Side-chain changes in a nanobody against Herbaspirillum YoeB

The surface that this nanobody covers on YoeB, a putative mRNA interferase from Herbaspirillum, centres on several strands bearing both hydrophobic and charged side chains. Around them lie the start of a helix, a leucine-rich loop and the aromatic C-terminal tail. The structures described here are computed, as are the outcomes judged from their interfaces, and none has been measured.

Target sequence: MKLLMTPMAQEDFAFWRRQDGELARRIARLLRRLRDGDSLPAQQVSALPLRLQGLSSVRLNAEHRLVFERLRGRIVVHQCRFHY

Starting nanobody: QVQLQESGGGLVQAGGSLRLSCAASGRTFSIRKIGWFRQAPGKEREFVATVFAFFDLTVYADFVKGRFTLSRDNAKNMVYLQMNSLKPEDTAVYYCGALVPVSRNGKPGLDDYWGQGTQVTVSS

Backbone model:
């Protein structure tokens, strides 16, 4: 499965690599799981309240989420910082 | 801060074609993905086709089956949906929708923006 990161997602991940290595490592593991097609624990995944279909979020901590969507053979990661 | 305006809807016989246009204005450089959704009476709005701003990736709903083609003209900030081989089941209001980063309390987030819609009616 191909994993694509938007420019904002790339900036967010770079931010975490600089500011919180533990969180950056958790994000890296999550990205590998998504790319490999592994299921995520349902309690960690929420559908976004937006009207756009297919967007999901994974809780990273109280303040931050990783937002992604699944497409045919692809995962698109939109951001991995802040809460909307 | 993004406005979307659809046009090109109308009445057409089954088997016919229509081309929908979506004019984007405002902070169009911030759009992450943009595309078409539709809503028939009594049904939920459903995905038709989208294109991502930063990838050469266009995605279609399964029911399209090659009948519709999404294209865009970035110089004009236009997105088009060419609809061929139209069926009565395609009758709906077609909306242009865009995923846009926003600022909430000084923090980045995502939101969606929608046009007012354009009616497509396919008669048998």
């Amino acid at each position: 499965m191909k994993l694509l990161m938007t420019p904002m997602a790339q900036e967010d991940f770079a931010f975490w690599r600089r500011q919180d290595g533990e969180l950056a490592r958790r994000i890296a593991r999550l990205l590998r799981r998504l790319r490999d097609g592994d299921s995520l624990p349902a309690q960690q995944v929420s559908a976004l309240p937006l009207r756009l279909q297919g967007l999901s979020s994974v809780r990273l901590n109280a303040e931050h989420r990783l937002v992604f969507e699944r497409l045919r053979g692809r995962i698109v990661v939109h951001q991995c910082r802040f809460h909307y | 801060q993004v406005q979307l305006q659809e046009s090109g809807g109308g009445l057409v016989q089954a088997g016919g074609s229509l081309r929908l246009s979506c004019a984007a204005s405002g902070r169009t450089f911030s759009i992450r993905k943009i595309g078409w959704f539709r809503q028939a009476p009594g049904k939920e709005r459903e995905f038709v086709a989208t294109v991502f701003a930063f990838f050469d990736l266009t995605v279609y709903a399964d029911f399209v089956k090659g009948r519709f083609t999404l294209s865009r003209d970035n110089a004009k900030n236009m997105v088009y949906l060419q609809m061929n081989s139209l069926k009565p089941e395609d009758t709906a209001v077609y909306y242009c929708g865009a995923l846009v980063p926003v600022s909430r309390n000084g923090k980045p987030g995502l939101d969606d923006y929608w046009g007012q819609g354009t009616q497509v009616t396919v008669s048998s």

Residues are numbered sequentially along each chain, without an antibody numbering scheme. In the starting model, the binder's CDR1 meets target Met8, Glu69 and His78, and its CDR2 covers Leu4 to Pro7 along with Leu71 and Val76. CDR3 stretches from the target's Leu50–Leu55 loop to Phe82, while framework residues Phe37 and Trp114 also rest against target Leu52. Every substitution is made in the binder, on the best design so far, and is compared with that design.

Bearing the Leu110Thr substitution in CDR3, the binder is predicted to bind the target less strongly. The leucine lies against target His78 and Gln79, whereas the threonine variant cannot be placed reliably on the target. A shorter, more polar side chain probably fills this space poorly, and the starting design is retained.

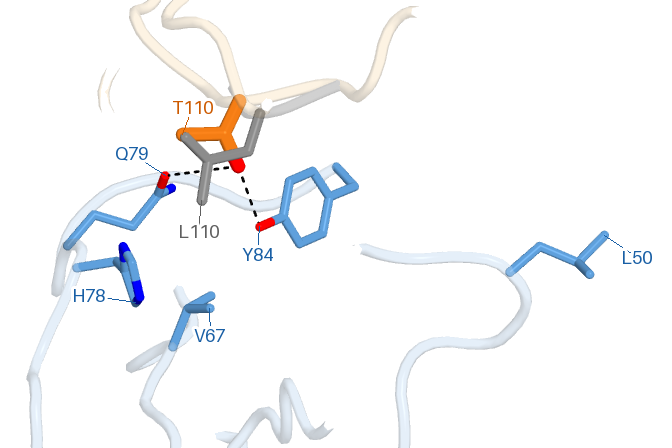
Leu110Thr near target Val67, His78, Gln79 and Tyr84, with the old side chain in gray, the new one in orange and target residues in blue. Dashes in these pictures mark polar contacts in a single prediction; only those that persist from model to model count as bonds in the text.

The next step, Phe55Arg/Ala98Phe, is expected to loosen the binder's hold. Phe55 in CDR2 spreads over target Leu4, Met5, Thr6 and Val76, while Ala98 in CDR3 only grazes target Leu52. The variant has no dependable binding geometry. A charge on a mostly nonpolar patch and a bulky ring in place of a methyl group are both plausible liabilities, but their effects cannot be separated. Neither is kept.

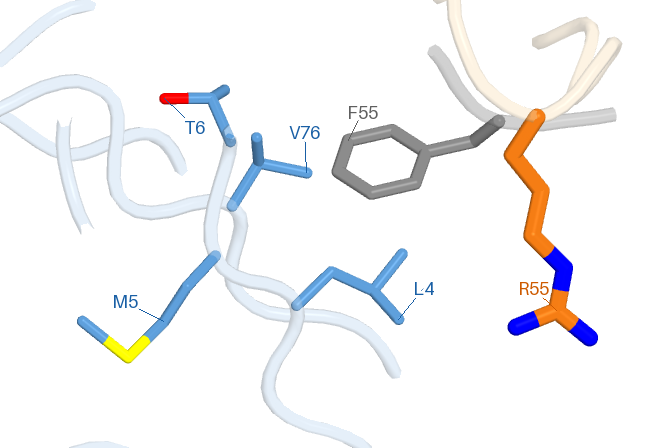
Phe55Arg, superposed on the earlier design's pose, with target Leu4, Met5, Thr6 and Val76.

For Leu99Ser, predicted affinity is lower than that of the best design so far. This CDR3 leucine links target Leu52 and Leu55 in the loop with His78 on a strand. With serine, the model settles on no trustworthy arrangement, plausibly because a small hydroxyl-bearing side chain leaves that hydrophobic cluster unfilled. Leu99 stays.

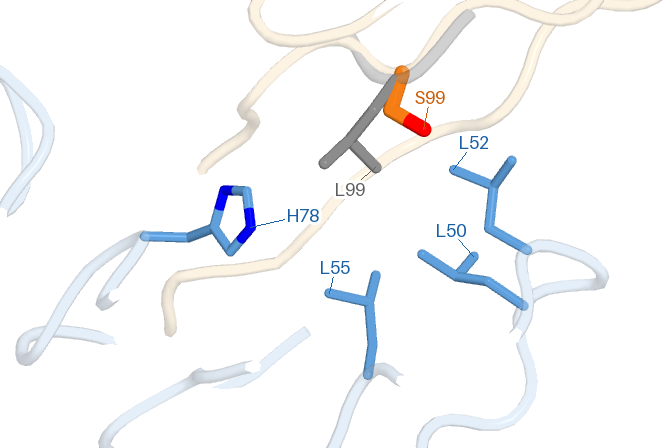
Leu99Ser, superposed on the earlier design's pose, with target Leu50, Leu52, Leu55 and His78.

Modelling suggests that Leu110Val weakens binding. As with threonine, the leucine's contacts with target His78 and Gln79 give way to an uncertain placement. Since valine is nonpolar, hydrophobicity alone appears insufficient here, and leucine's greater reach or different branching may matter too. The substitution is dropped.

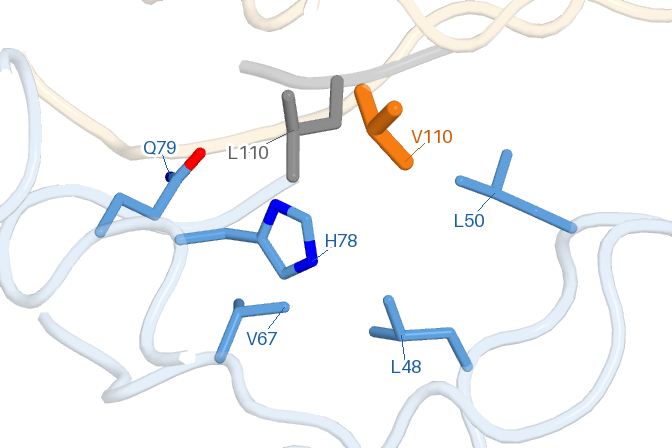
Leu110Val, superposed on the earlier design's pose, with target Leu50, Val67, His78 and Gln79.

With Asp111Phe in CDR3, the binder is computed to bind less strongly. The aspartate makes only glancing contact with target Leu50. An aromatic ring might seem a better partner for a leucine, yet the variant yields no reliable complex. So marginal a contact does not explain the result, and Asp111 remains.

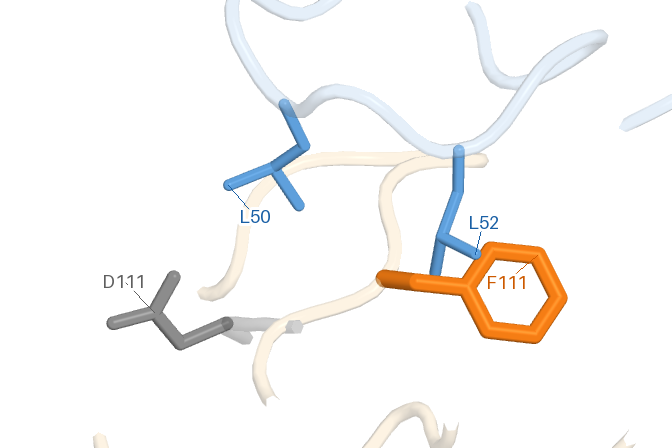
Asp111Phe, superposed on the earlier design's pose, with target Leu50 and Leu52.

The change Ala53Val, in CDR2, gives a much tighter predicted hold. Neither alanine nor valine touches the target consistently, and elsewhere binder Leu110 loses its contact with target His78, so the contacts do not account for the gain. One possibility is that the branched side chain steadies the loop carrying binder Phe52, Phe54 and Phe55. This variant becomes the best design so far.

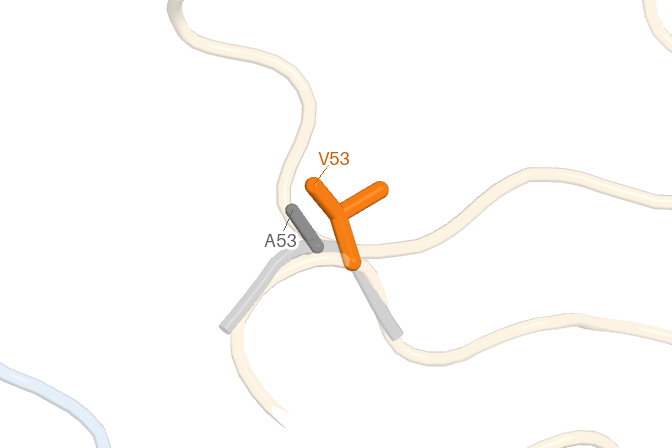
Ala53Val, with no target residue close enough to be drawn.

For Arg32His in CDR1, predicted affinity is higher. The arginine rests on target Met8 and hydrogen-bonds to Gln79 and the backbone of His78. Histidine gives up the Gln79 bond but lies against Thr6, Met8 and His78, and it hydrogen-bonds to His78. Binder Phe54 also gains target Thr6 and binder Leu99 gains target His78, although binder Phe55 leaves target Val76. A compact ring that both packs and forms hydrogen bonds seems to suit this partly polar site better than a long, flexible cation. His32 is carried forward with Val53.

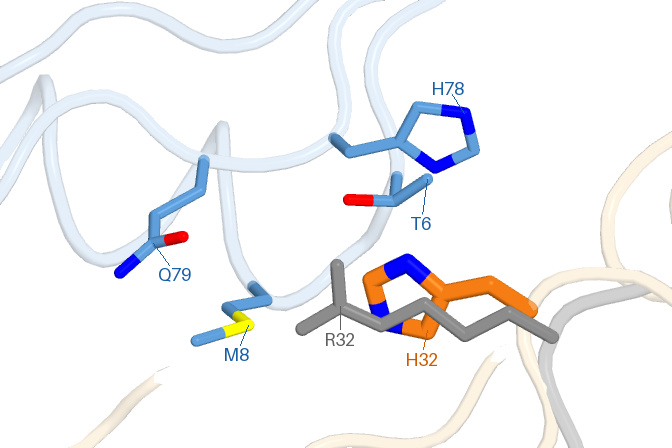
Arg32His with target Thr6, Met8, His78 and Gln79.

The modelled complex suggests that Ala98Ser/Arg104Phe, both in CDR3, loosens binding. Serine brushes target Leu52 much as alanine does, while phenylalanine loses the arginine's faint contact with target Tyr84. Among small shifts elsewhere, a backbone hydrogen bond forms between binder Pro108 and target Gln79, and another is lost between binder Arg45 and target Gln53. The contacts single out neither substitution, and both are discarded.

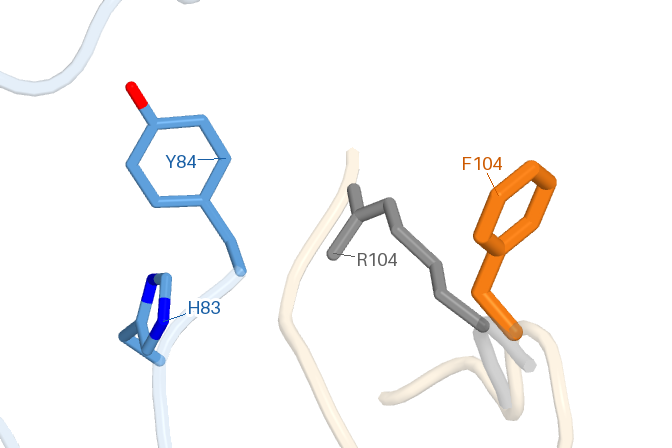
Arg104Phe with target His83 and Tyr84.

Bearing Phe55Asn, the binder is predicted to bind far less strongly. In place of a ring covering target Leu4, Met5 and Thr6, the small amide scarcely reaches Leu4. Binder His32 also loses its packing and hydrogen bond with target His78, and new contacts, including those of binder Phe47 and Val59 with target Leu71, do not compensate. Consistent with the earlier arginine variant, this patch appears to need a broad nonpolar face. Phe55 is retained.

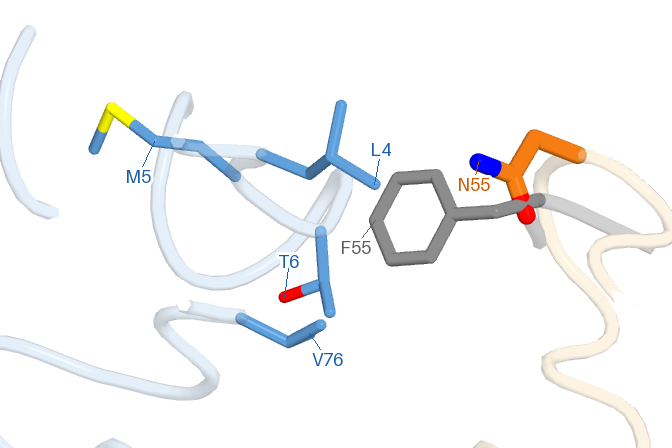
Phe55Asn with target Leu4, Met5, Thr6 and Val76.

The effect of Phe52Gln, in CDR2, is a much looser predicted hold. Phenylalanine spans target Glu69, Leu71, Val76 and His78, whereas glutamine keeps only Leu71 and Val76. Binder Lys33 and Leu99 also come away from target Leu52. A flexible amide probably cannot replace the flat ring that covers these strands, so the substitution is set aside.

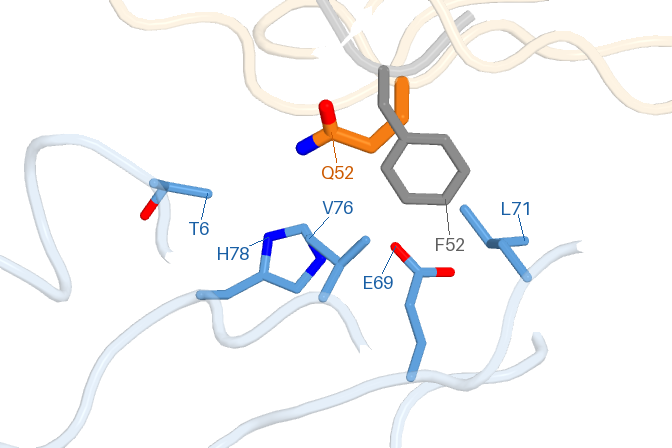
Phe52Gln with target Glu69, Leu71, Val76 and His78.

For Ala98Leu, predicted affinity is far lower. Leucine makes no more than the alanine's passing contact with target Leu52, and the other contacts are unchanged, so they leave the loss unexplained. The extra bulk may disturb the base of CDR3. The variants carrying phenylalanine or serine here also fare worse, though each includes another substitution. Ala98 stays.

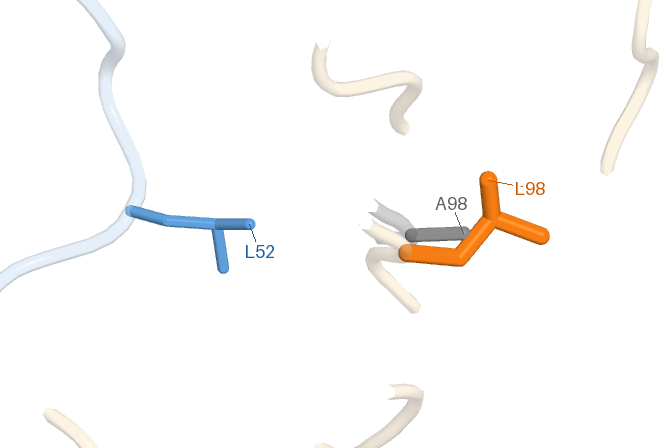
Ala98Leu with target Leu52.

The model indicates that Asp112Ala, in CDR3, weakens binding. The aspartate touches target Leu50 and Leu52 and hydrogen-bonds to the backbone of Arg51 and Leu52. Alanine retains only the packing against Leu52, and the backbone bond between binder Arg45 and target Gln53 also disappears. The carboxylate probably anchors this loop by accepting hydrogen bonds from its exposed amides, which a methyl group cannot do. Asp112 is kept.

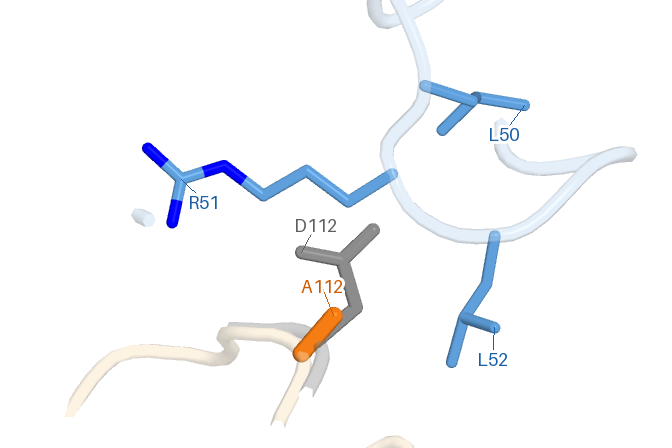
Asp112Ala with target Leu50, Arg51 and Leu52.

With Gly97Ile, at the start of CDR3, the binder is expected to bind less strongly. Glycine just reaches target Leu52, but the larger isoleucine finds no steady partner. Binder Asp112 now lies against target Arg51, yet loses both its hydrogen bond to that residue's backbone and its contact with target Leu50. The added bulk may therefore act indirectly, by shifting this anchor. The substitution is not adopted.

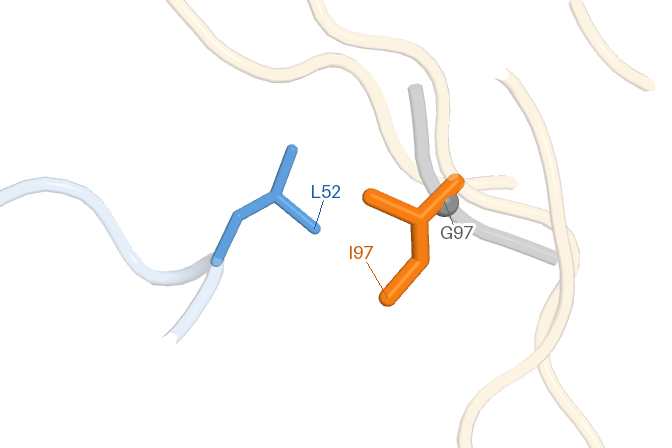
Gly97Ile with target Leu52.

The paired change Phe52Tyr/Pro101Val tightens the predicted hold. Tyrosine in CDR2 preserves the ring's contacts with target Glu69, Leu71, Val76 and His78 and adds a hydrogen bond to Glu69. Valine in CDR3 rests on target Met8, as proline does. Binder Phe55 regains target Val76 and binder Pro108 forms a backbone hydrogen bond to target Gln79, while binder Leu110 leaves Gln79. Adding a hydroxyl while keeping the ring is an attractive explanation, but removing proline could also relax CDR3, and neither substitution is tested alone. Both enter the best design so far.

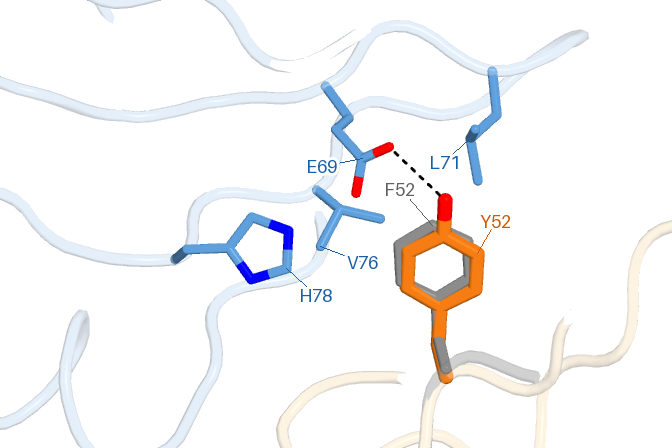
Phe52Tyr with target Glu69, Leu71, Val76 and His78.

For Arg104Ala, predicted affinity is lower. The arginine only skims target Tyr84, and alanine makes no persistent contact. However, the salt bridge between binder Lys107 and target Glu63 is lost, as is the packing of binder Asp112 against target Arg51. Arg104 may help position CDR3, an inference compatible with the earlier phenylalanine variant, and it is retained.

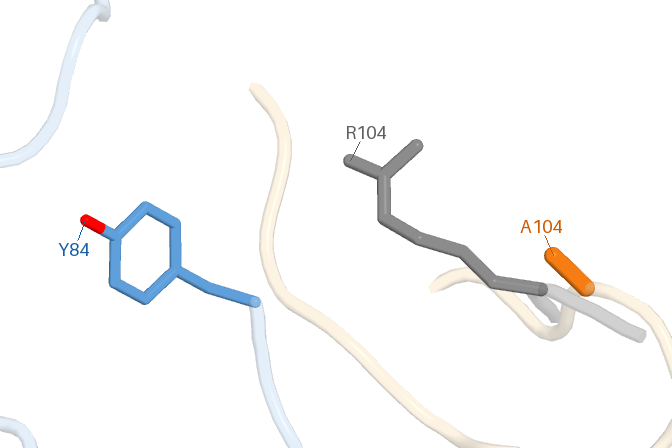
Arg104Ala with target Tyr84.

The modelled complex suggests that Leu110Asn greatly loosens binding. In the best design so far, the leucine sits against target Val67 and Tyr84, but asparagine holds neither. The salt bridge from binder Lys107 to target Glu63 and the bond from binder Pro108 to target Gln79 vanish too. Together with threonine and valine, this points to a need for both nonpolar character and leucine's shape. Leu110 stays.

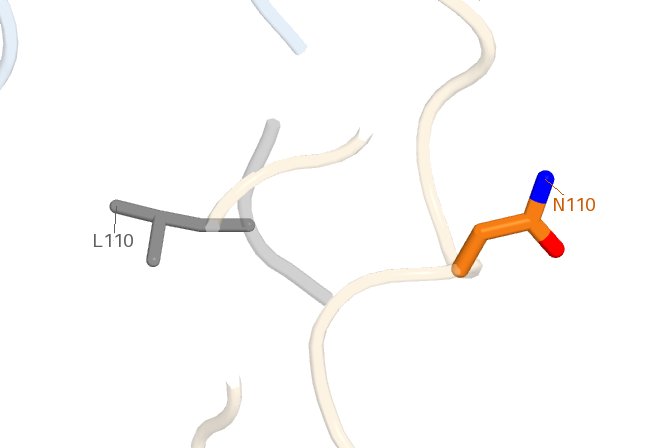
Leu110Asn, with the old binder superposed on the new pose and no target residue close enough to be drawn.

The best design overall is thus Arg32His/Phe52Tyr/Ala53Val/Pro101Val. Its interface is modelled with confidence, and it is predicted to bind far better than the starting nanobody.

Final nanobody: QVQLQESGGGLVQAGGSLRLSCAASGRTFSIHKIGWFRQAPGKEREFVATVYVFFDLTVYADFVKGRFTLSRDNAKNMVYLQMNSLKPEDTAVYYCGALVVVSRNGKPGLDDYWGQGTQVTVSS

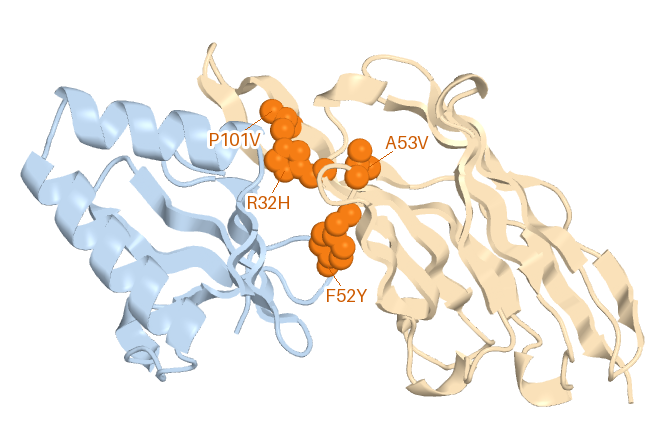
The whole final complex, with the target in pale blue, the binder in pale orange and the side chains that differ from the start as orange spheres.

The predictions favor a binder that covers this target's nonpolar patches with well-fitted side chains and places hydrogen bonds beside them. In CDR2, this means an aromatic ring at position 52 over target Leu71 and Val76, with tyrosine able to bond to Glu69, and phenylalanine at 55 over target Leu4 to Thr6. In CDR1, histidine is preferred at 32, between target Met8 and His78. In CDR3, leucine is favored at 99 against target Leu52, Leu55 and His78, and at 110 against target Val67 and Tyr84, while aspartate at 112 engages the backbone of target Arg51 and Leu52. Positions with little direct contact also count: the models favor valine at 53, arginine at 104 and aspartate at 111, with valine at 101 supported only alongside Tyr52. They argue against shortening the leucines, replacing the aromatic rings with polar amides, removing the carboxylate at 112, and adding bulk at 97 or 98.